# Reading a nanobody interface, one substitution at a time

The target is a SnoaL-like polyketide cyclase from Actinomycetes, possibly one domain of it: MATEGQMNVPRRYRATGPHETRQLIAKIRTAFPDAKFALQQRIEDDKGGVAFVWSVRGTHSGEVDGYSPTGAPATMTIVTSAITAPSGAR

The starting binder is a nanobody (VHH): EVQLVESGGGLVQPGGSLTLSCAASGFTFSNYTMAWYRQAPGKKRELVAGIDVDGDTNYMDSVKGRFTISRDNAKNSVYLQMNSLRAEDTAVYYCAAFGIDDGPSEYWGQGTLVTVSS

Predicted complex (target, then binder):
Amino acid sequence: MATEGQMNVPRRYRATGPHETRQLIAKIRTAFPDAKFALQQRIEDDKGGVAFVWSVRGTHSGEVDGYSPTGAPATMTIVTSAITAPSGAR
Amino acid sequence: EVQLVESGGGLVQPGGSLTLSCAASGFTFSNYTMAWYRQAPGKKRELVAGIDVDGDTNYMDSVKGRFTISRDNAKNSVYLQMNSLRAEDTAVYYCAAFGIDDGPSEYWGQGTLVTVSS
């Protein structure tokens, strides 16, 4: 599912399915309330599965993973994947 | 209800120009990456051009210099200006939207046919 660059994304920055994705985005928005998401890649496999690679930019102004906010600008890459859809996927 | 409605397709001579439009509704347009895809008969659908939430653009190699994607967030619209059209540009063109705010979502329009022929 992932391309060459996506294999370097830490597990905590990967989400599969709508529930995991909403949880990941919520954590990101808590740490980076001003987060912007730019799609860098859409990857479709032979079975209709789709992965999206996002660049996320924001200011670390909220607590995340037990760390107090630093106030620093940050960027990160996240990967979100659909669970393989049986039909209607594109 | 999400809608992406393409328009502007038609028959055009090689070397001609067309502007495709896509009107969007039912989601927060400014938070979505927008793109044009195309699919010729018997071929896989392929990305033509994309424009992200910051306005940064990307293009497939064969259309660089000929096609321009743009967006107007006030009108919830994305455009594809196609110049110097060639026979190989003949395809159904689809508007697509990709967002993440409410979970992963991708939306597709119905397509508009572009035929480049003498």

The target site combines helix residues, including T21, I25 and R29, with strand residues, including F37, A38, L39, R42, F52 and W54. Numbering runs sequentially along each chain, not by an antibody scheme. All structures and binding effects here are computed, not measured. Each mutant is compared with the current lead, initially the starting binder.

## 1. P104→V

Q: What does P104→V do in the binder's CDR3 loop?

A: It is predicted to be neutral, so proline stays. Valine rests against target P18 instead of T21. CDR3 gains hydrogen bonds to target R22 and T80, while CDR1 and CDR2 lose strand contacts, perhaps an even trade.

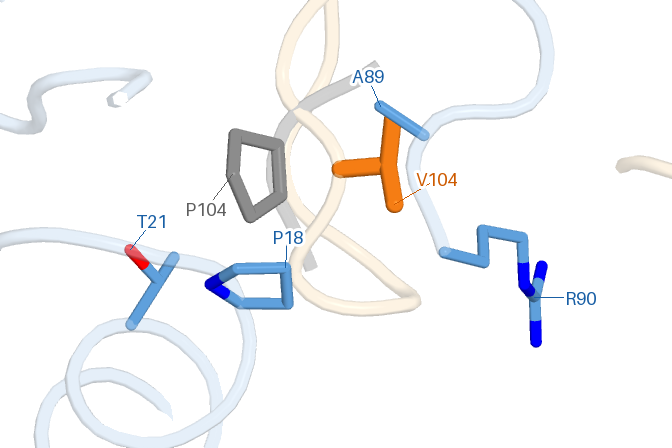
P104→V, with the old side chain gray, the new one orange, and target residues including P18 and T21 blue. Here and below, any dashes link polar atoms that lie close in one sampled model; the text follows the consensus of the predictions, so the two can differ.

## 2. N58→K

Q: How does N58→K, adding a positive charge to CDR2, fare?

A: The modelled interface improves, and this mutant becomes the current lead. Asparagine has no consistent partner, and lysine only grazes target Q40. The benefit may be indirect: the binder shifts, bringing its F98 against target W54 and its S105 against target F52, although its P104 leaves target T21.

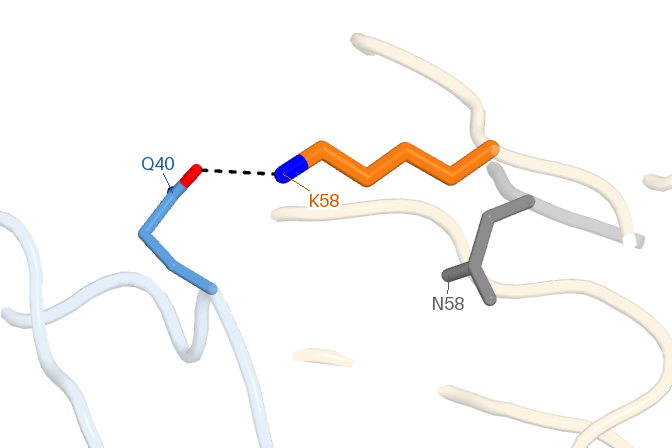
N58→K beside target Q40.

## 3. E106→D

Q: What follows when E106→D shortens an acidic CDR3 side chain?

A: The mutant is a poorer predicted binder. Either acid forms a salt bridge with target R42 and lies against target F52, but binder D52 loses contact with target A38. Glutamate's extra reach may let both loops sit comfortably.

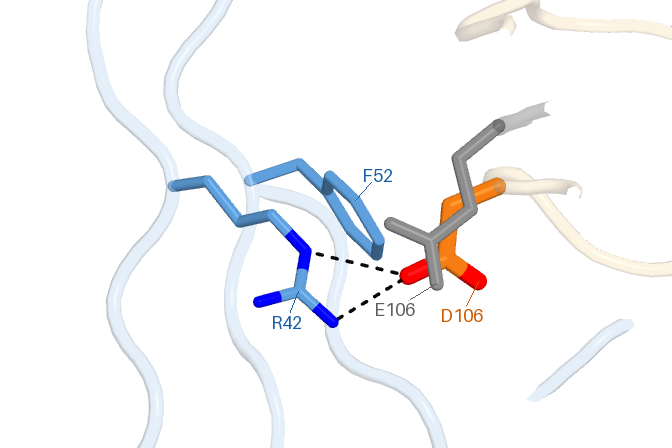
E106→D with target R42 and F52.

## 4. I100→Y

Q: How does CDR3 respond to the aromatic ring of I100→Y?

A: The modelled interface deteriorates sharply. Tyrosine keeps isoleucine's contacts with target I25, F37 and W54 and adds T21, while binder D52 leaves target A38. A bulky, rigid ring may fit this hydrophobic patch badly despite touching more of it.

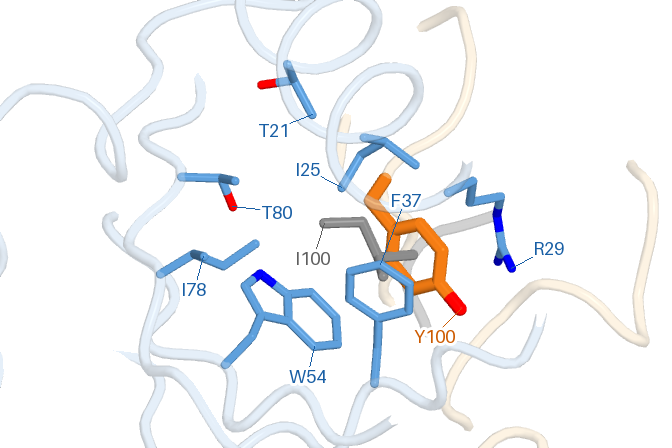
I100→Y among target residues including T21, I25, F37 and W54.

## 5. K58→H

Q: What is the effect of K58→H in CDR2?

A: It is predicted to be deleterious, so lysine stays. Histidine loses the faint touch on target Q40, and the binder's F98 and S105 contacts that arrived with lysine disappear. This supports an indirect role for lysine in positioning the binder.

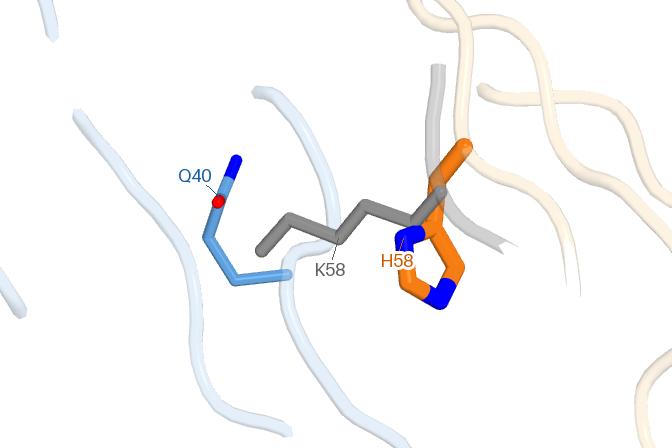
K58→H near target Q40.

## 6. N31→R

Q: What happens when N31→R puts a positive charge in CDR1?

A: The score is about level, and the lead is unchanged. Asparagine only brushes target F37, and arginine finds no lasting partner, suggesting a peripheral position. CDR3 trades some packing on target F52 and W54 for contact with T21.

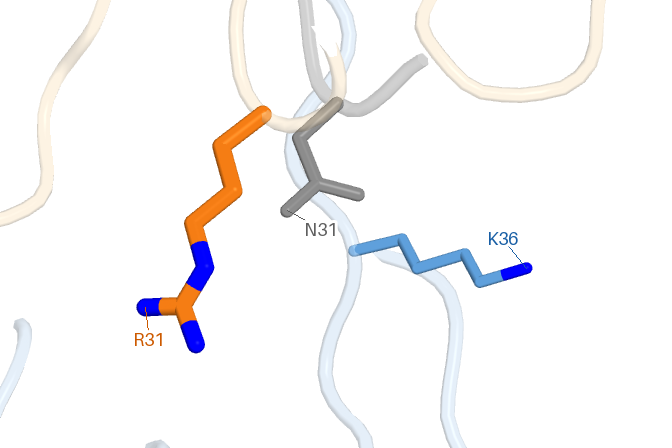
N31→R with target K36.

## 7. G99→Q

Q: How does G99→Q, giving a CDR3 glycine a side chain, compare?

A: It is inferior by the score. Both residues merely skim target W54. Binder D102 gains a salt bridge with target R22, but binder F98 loses target W54. Glycine may permit a loop shape that glutamine disturbs.

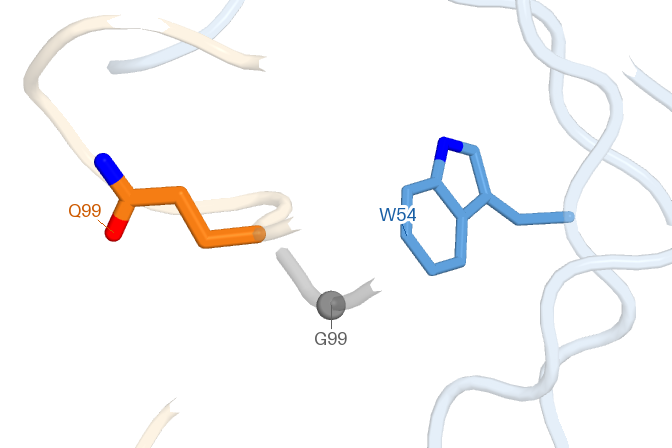
G99→Q beside target W54.

## 8. D52→E

Q: What comes of lengthening a CDR2 acid with D52→E?

A: The predicted effect is neutral, and aspartate is retained. Both acids touch target A38. As the binder shifts, its E52 and K58 hydrogen-bond to the backbone of target L39, while its T33 loses both its hydrogen bond and its packing there. The new bonds may simply replace what is lost.

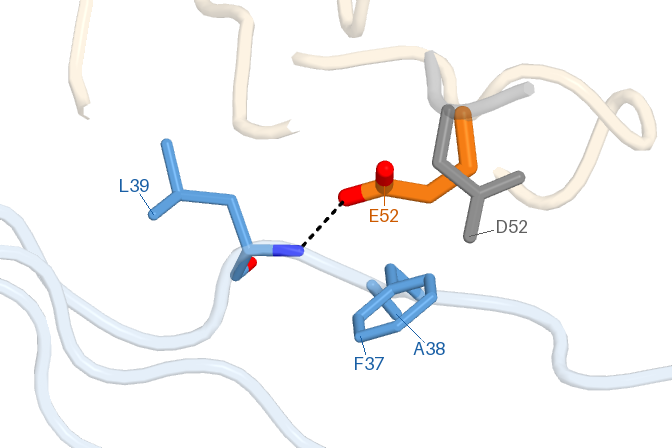
D52→E with target F37, A38 and L39, the old binder superimposed on the new pose.

## 9. F98→L

Q: What does F98→L, an aromatic-to-aliphatic substitution in CDR3, do?

A: It is predicted to destabilize the complex. Phenylalanine spans target L39, R42, F52 and W54, whereas leucine reaches only L39 and F52. The binder moves, losing its T33 hydrogen bond and the salt bridge from its D54 to target R57. The broad ring probably helps seat it on the strands.

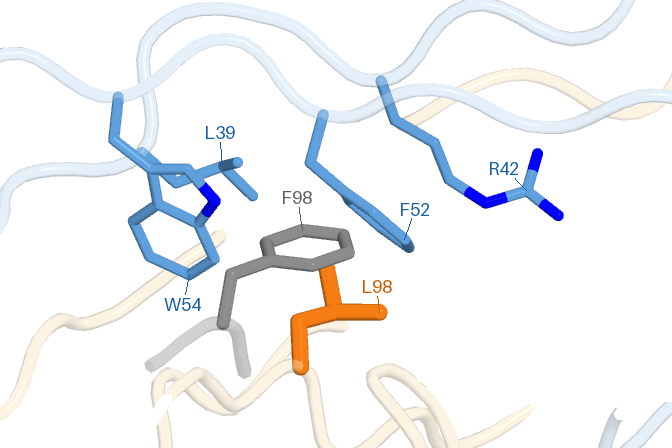
F98→L with target L39, R42, F52 and W54.

## 10. V53→I

Q: Does the extra carbon of V53→I matter in CDR2?

A: The modelled interface is about as good, so valine stays. Both side chains lie against target K36, and no other contact changes, as suits two similar branched, nonpolar residues.

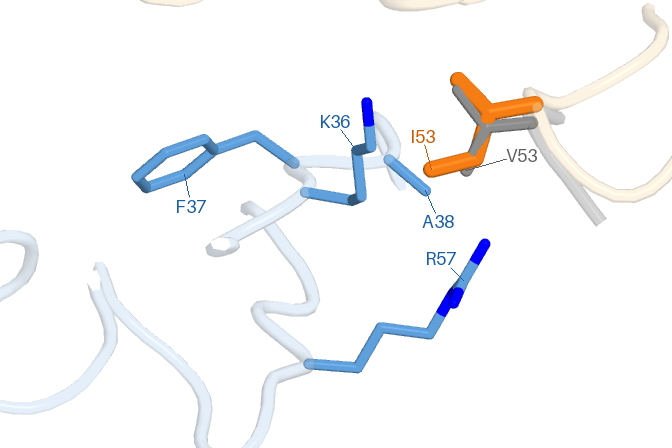
V53→I with target K36, F37, A38 and R57.

## 11. V53→A

Q: And what of a smaller side chain there, V53→A?

A: This is a poorer predicted binder. Alanine loses target K36, the pose changes, and binder F98 and S105 part from target W54 and F52, respectively. Valine's bulk may help brace the binder.

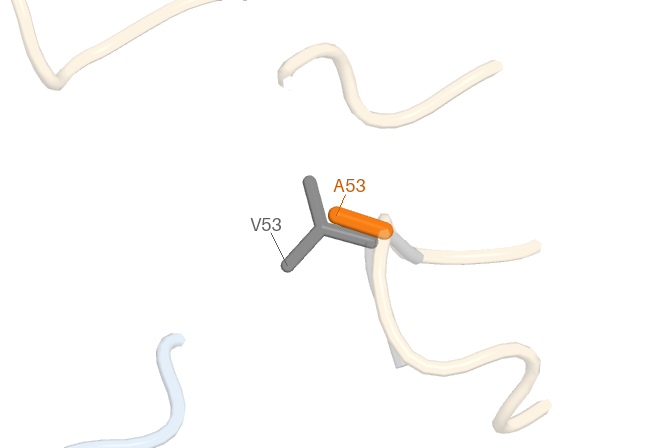
V53→A, with the old binder superimposed on the new pose.

## 12. T33→W

Q: How does T33→W in CDR1 turn out?

A: It is predicted to be strongly deleterious. Threonine both touches target L39 and hydrogen-bonds to its backbone. Tryptophan keeps only the packing, and the displaced binder loses contacts with target A38, F52 and W54. Either bulk or the missing bond could be responsible.

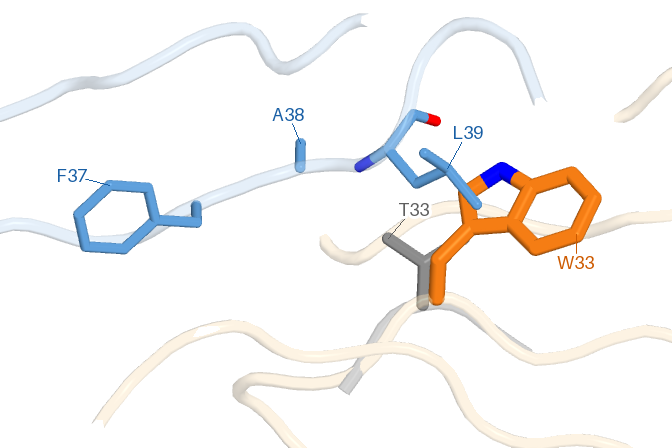
T33→W with target F37, A38 and L39.

## 13. T33→V

Q: What about T33→V, which swaps threonine's hydroxyl for a methyl?

A: The mutant is far inferior by the score. Valine touches target L39 and W54 but cannot make the backbone hydrogen bond. Binder K58 bonds to that backbone in the shifted pose, without rescuing the result. Since valine matches threonine in size, the hydroxyl appears to be what matters.

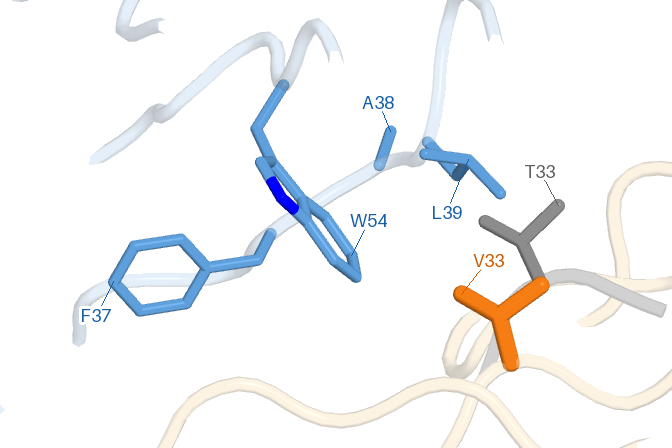
T33→V with target F37, A38, L39 and W54.

## 14. I100→Q

Q: What happens when I100→Q places an amide in CDR3?

A: It is predicted to stabilize the complex and joins K58 in the current lead. Glutamine preserves the packing on target I25, F37 and W54, adding a hydrogen bond to target T80 and a backbone hydrogen bond to target R29. Binder D101 loses its salt bridge to that arginine. The new bonds or the flexible, unbranched shape could explain the gain.

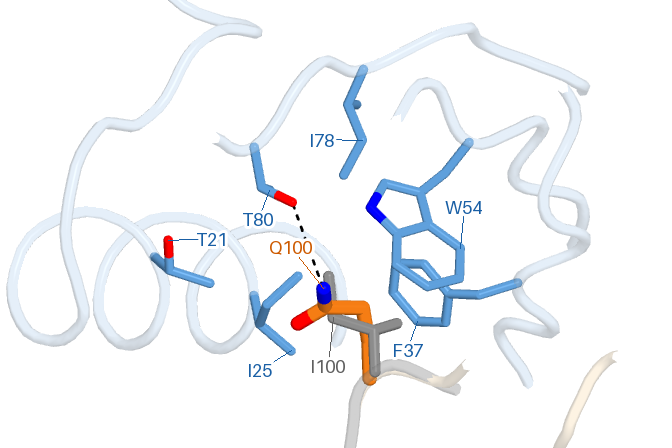
I100→Q among target residues including I25, F37, W54 and T80.

## 15. V53→T

Q: How does V53→T, introducing a hydroxyl into CDR2, fare?

A: The modelled interface deteriorates greatly. In this lead valine rests on target A38, while threonine scarcely reaches target F37. Hydrogen bonds also vanish from binder K58 to target Q40 and from binder Q100 to target R29 and T80. Taken with isoleucine and alanine, this suggests the position needs nonpolar bulk.

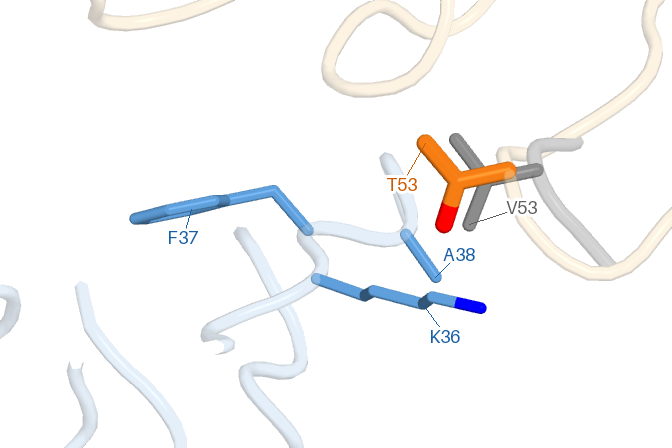
V53→T with target K36, F37 and A38.

## 16. Q100→M

Q: What results from Q100→M, exchanging the CDR3 amide for a thioether?

A: The mutant is a better predicted binder and becomes the current lead. Methionine gives up the bond to target T80 but keeps the packing on I25, F37 and W54 and the backbone bond to R29. Binder D101 gains a backbone bond to that arginine, and binder P104 meets target T21 and F52, though binder F98 and S105 lose some packing. A flexible, unbranched chain thus seems more important than polarity.

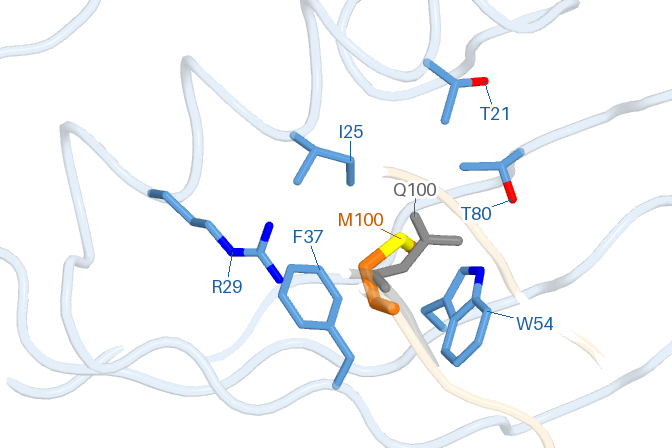
Q100→M among target residues including I25, R29, F37 and W54.

## 17. T33→N

Q: What does an amide do in CDR1, with T33→N?

A: It is predicted to be neutral, so threonine remains. Asparagine preserves the packing and backbone hydrogen bond at target L39, consistent with that bond being the key requirement. It also bonds to the backbone of target F37 and touches A38, and the contacts do not explain why this adds nothing.

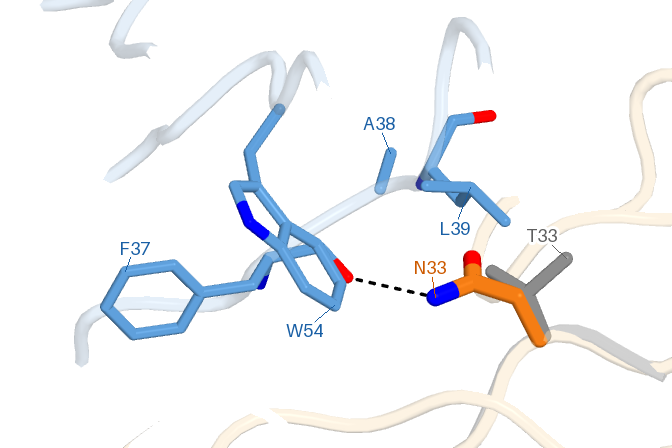
T33→N with target F37, A38, L39 and W54.

## What this target wants

The best design carries N58→K/I100→M. It is far superior to the start by the score, and its interface is predicted with moderate confidence.

Its sequence is: EVQLVESGGGLVQPGGSLTLSCAASGFTFSNYTMAWYRQAPGKKRELVAGIDVDGDTKYMDSVKGRFTISRDNAKNSVYLQMNSLRAEDTAVYYCAAFGMDDGPSEYWGQGTLVTVSS

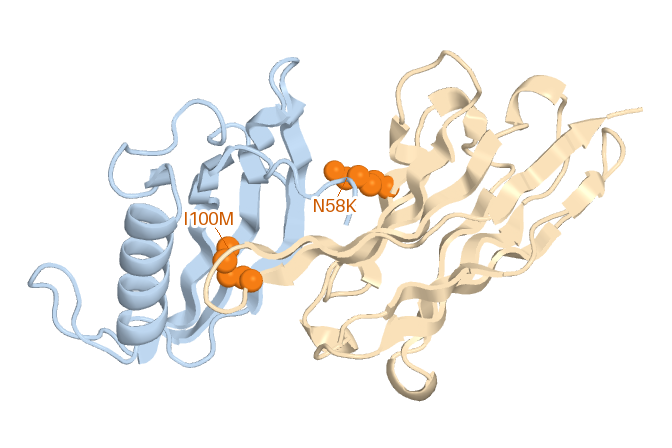
The final complex, with the target pale blue, the binder pale orange, and side chains that differ from the start as orange spheres.

The predictions favor a CDR3 that covers the target's hydrophobic surface: an aromatic ring at binder position 98 against target L39, R42 and F52, and a flexible, unbranched chain at 100, preferably methionine, against target I25, F37 and W54. They also favor glycine at binder position 99 and glutamate at 106, paired with target R42.

Along the target's strand from F37 to Q40, they favor a small hydrogen-bonding side chain at binder position 33, valine or isoleucine at 53, and lysine at 58, which in the best design bonds to the backbone of target Q40.

In the binder, they argue against tyrosine at 100, histidine at 58, shorter side chains at 98 or 106, a tiny or polar residue at 53, and any residue at 33 that gives up the backbone hydrogen bond.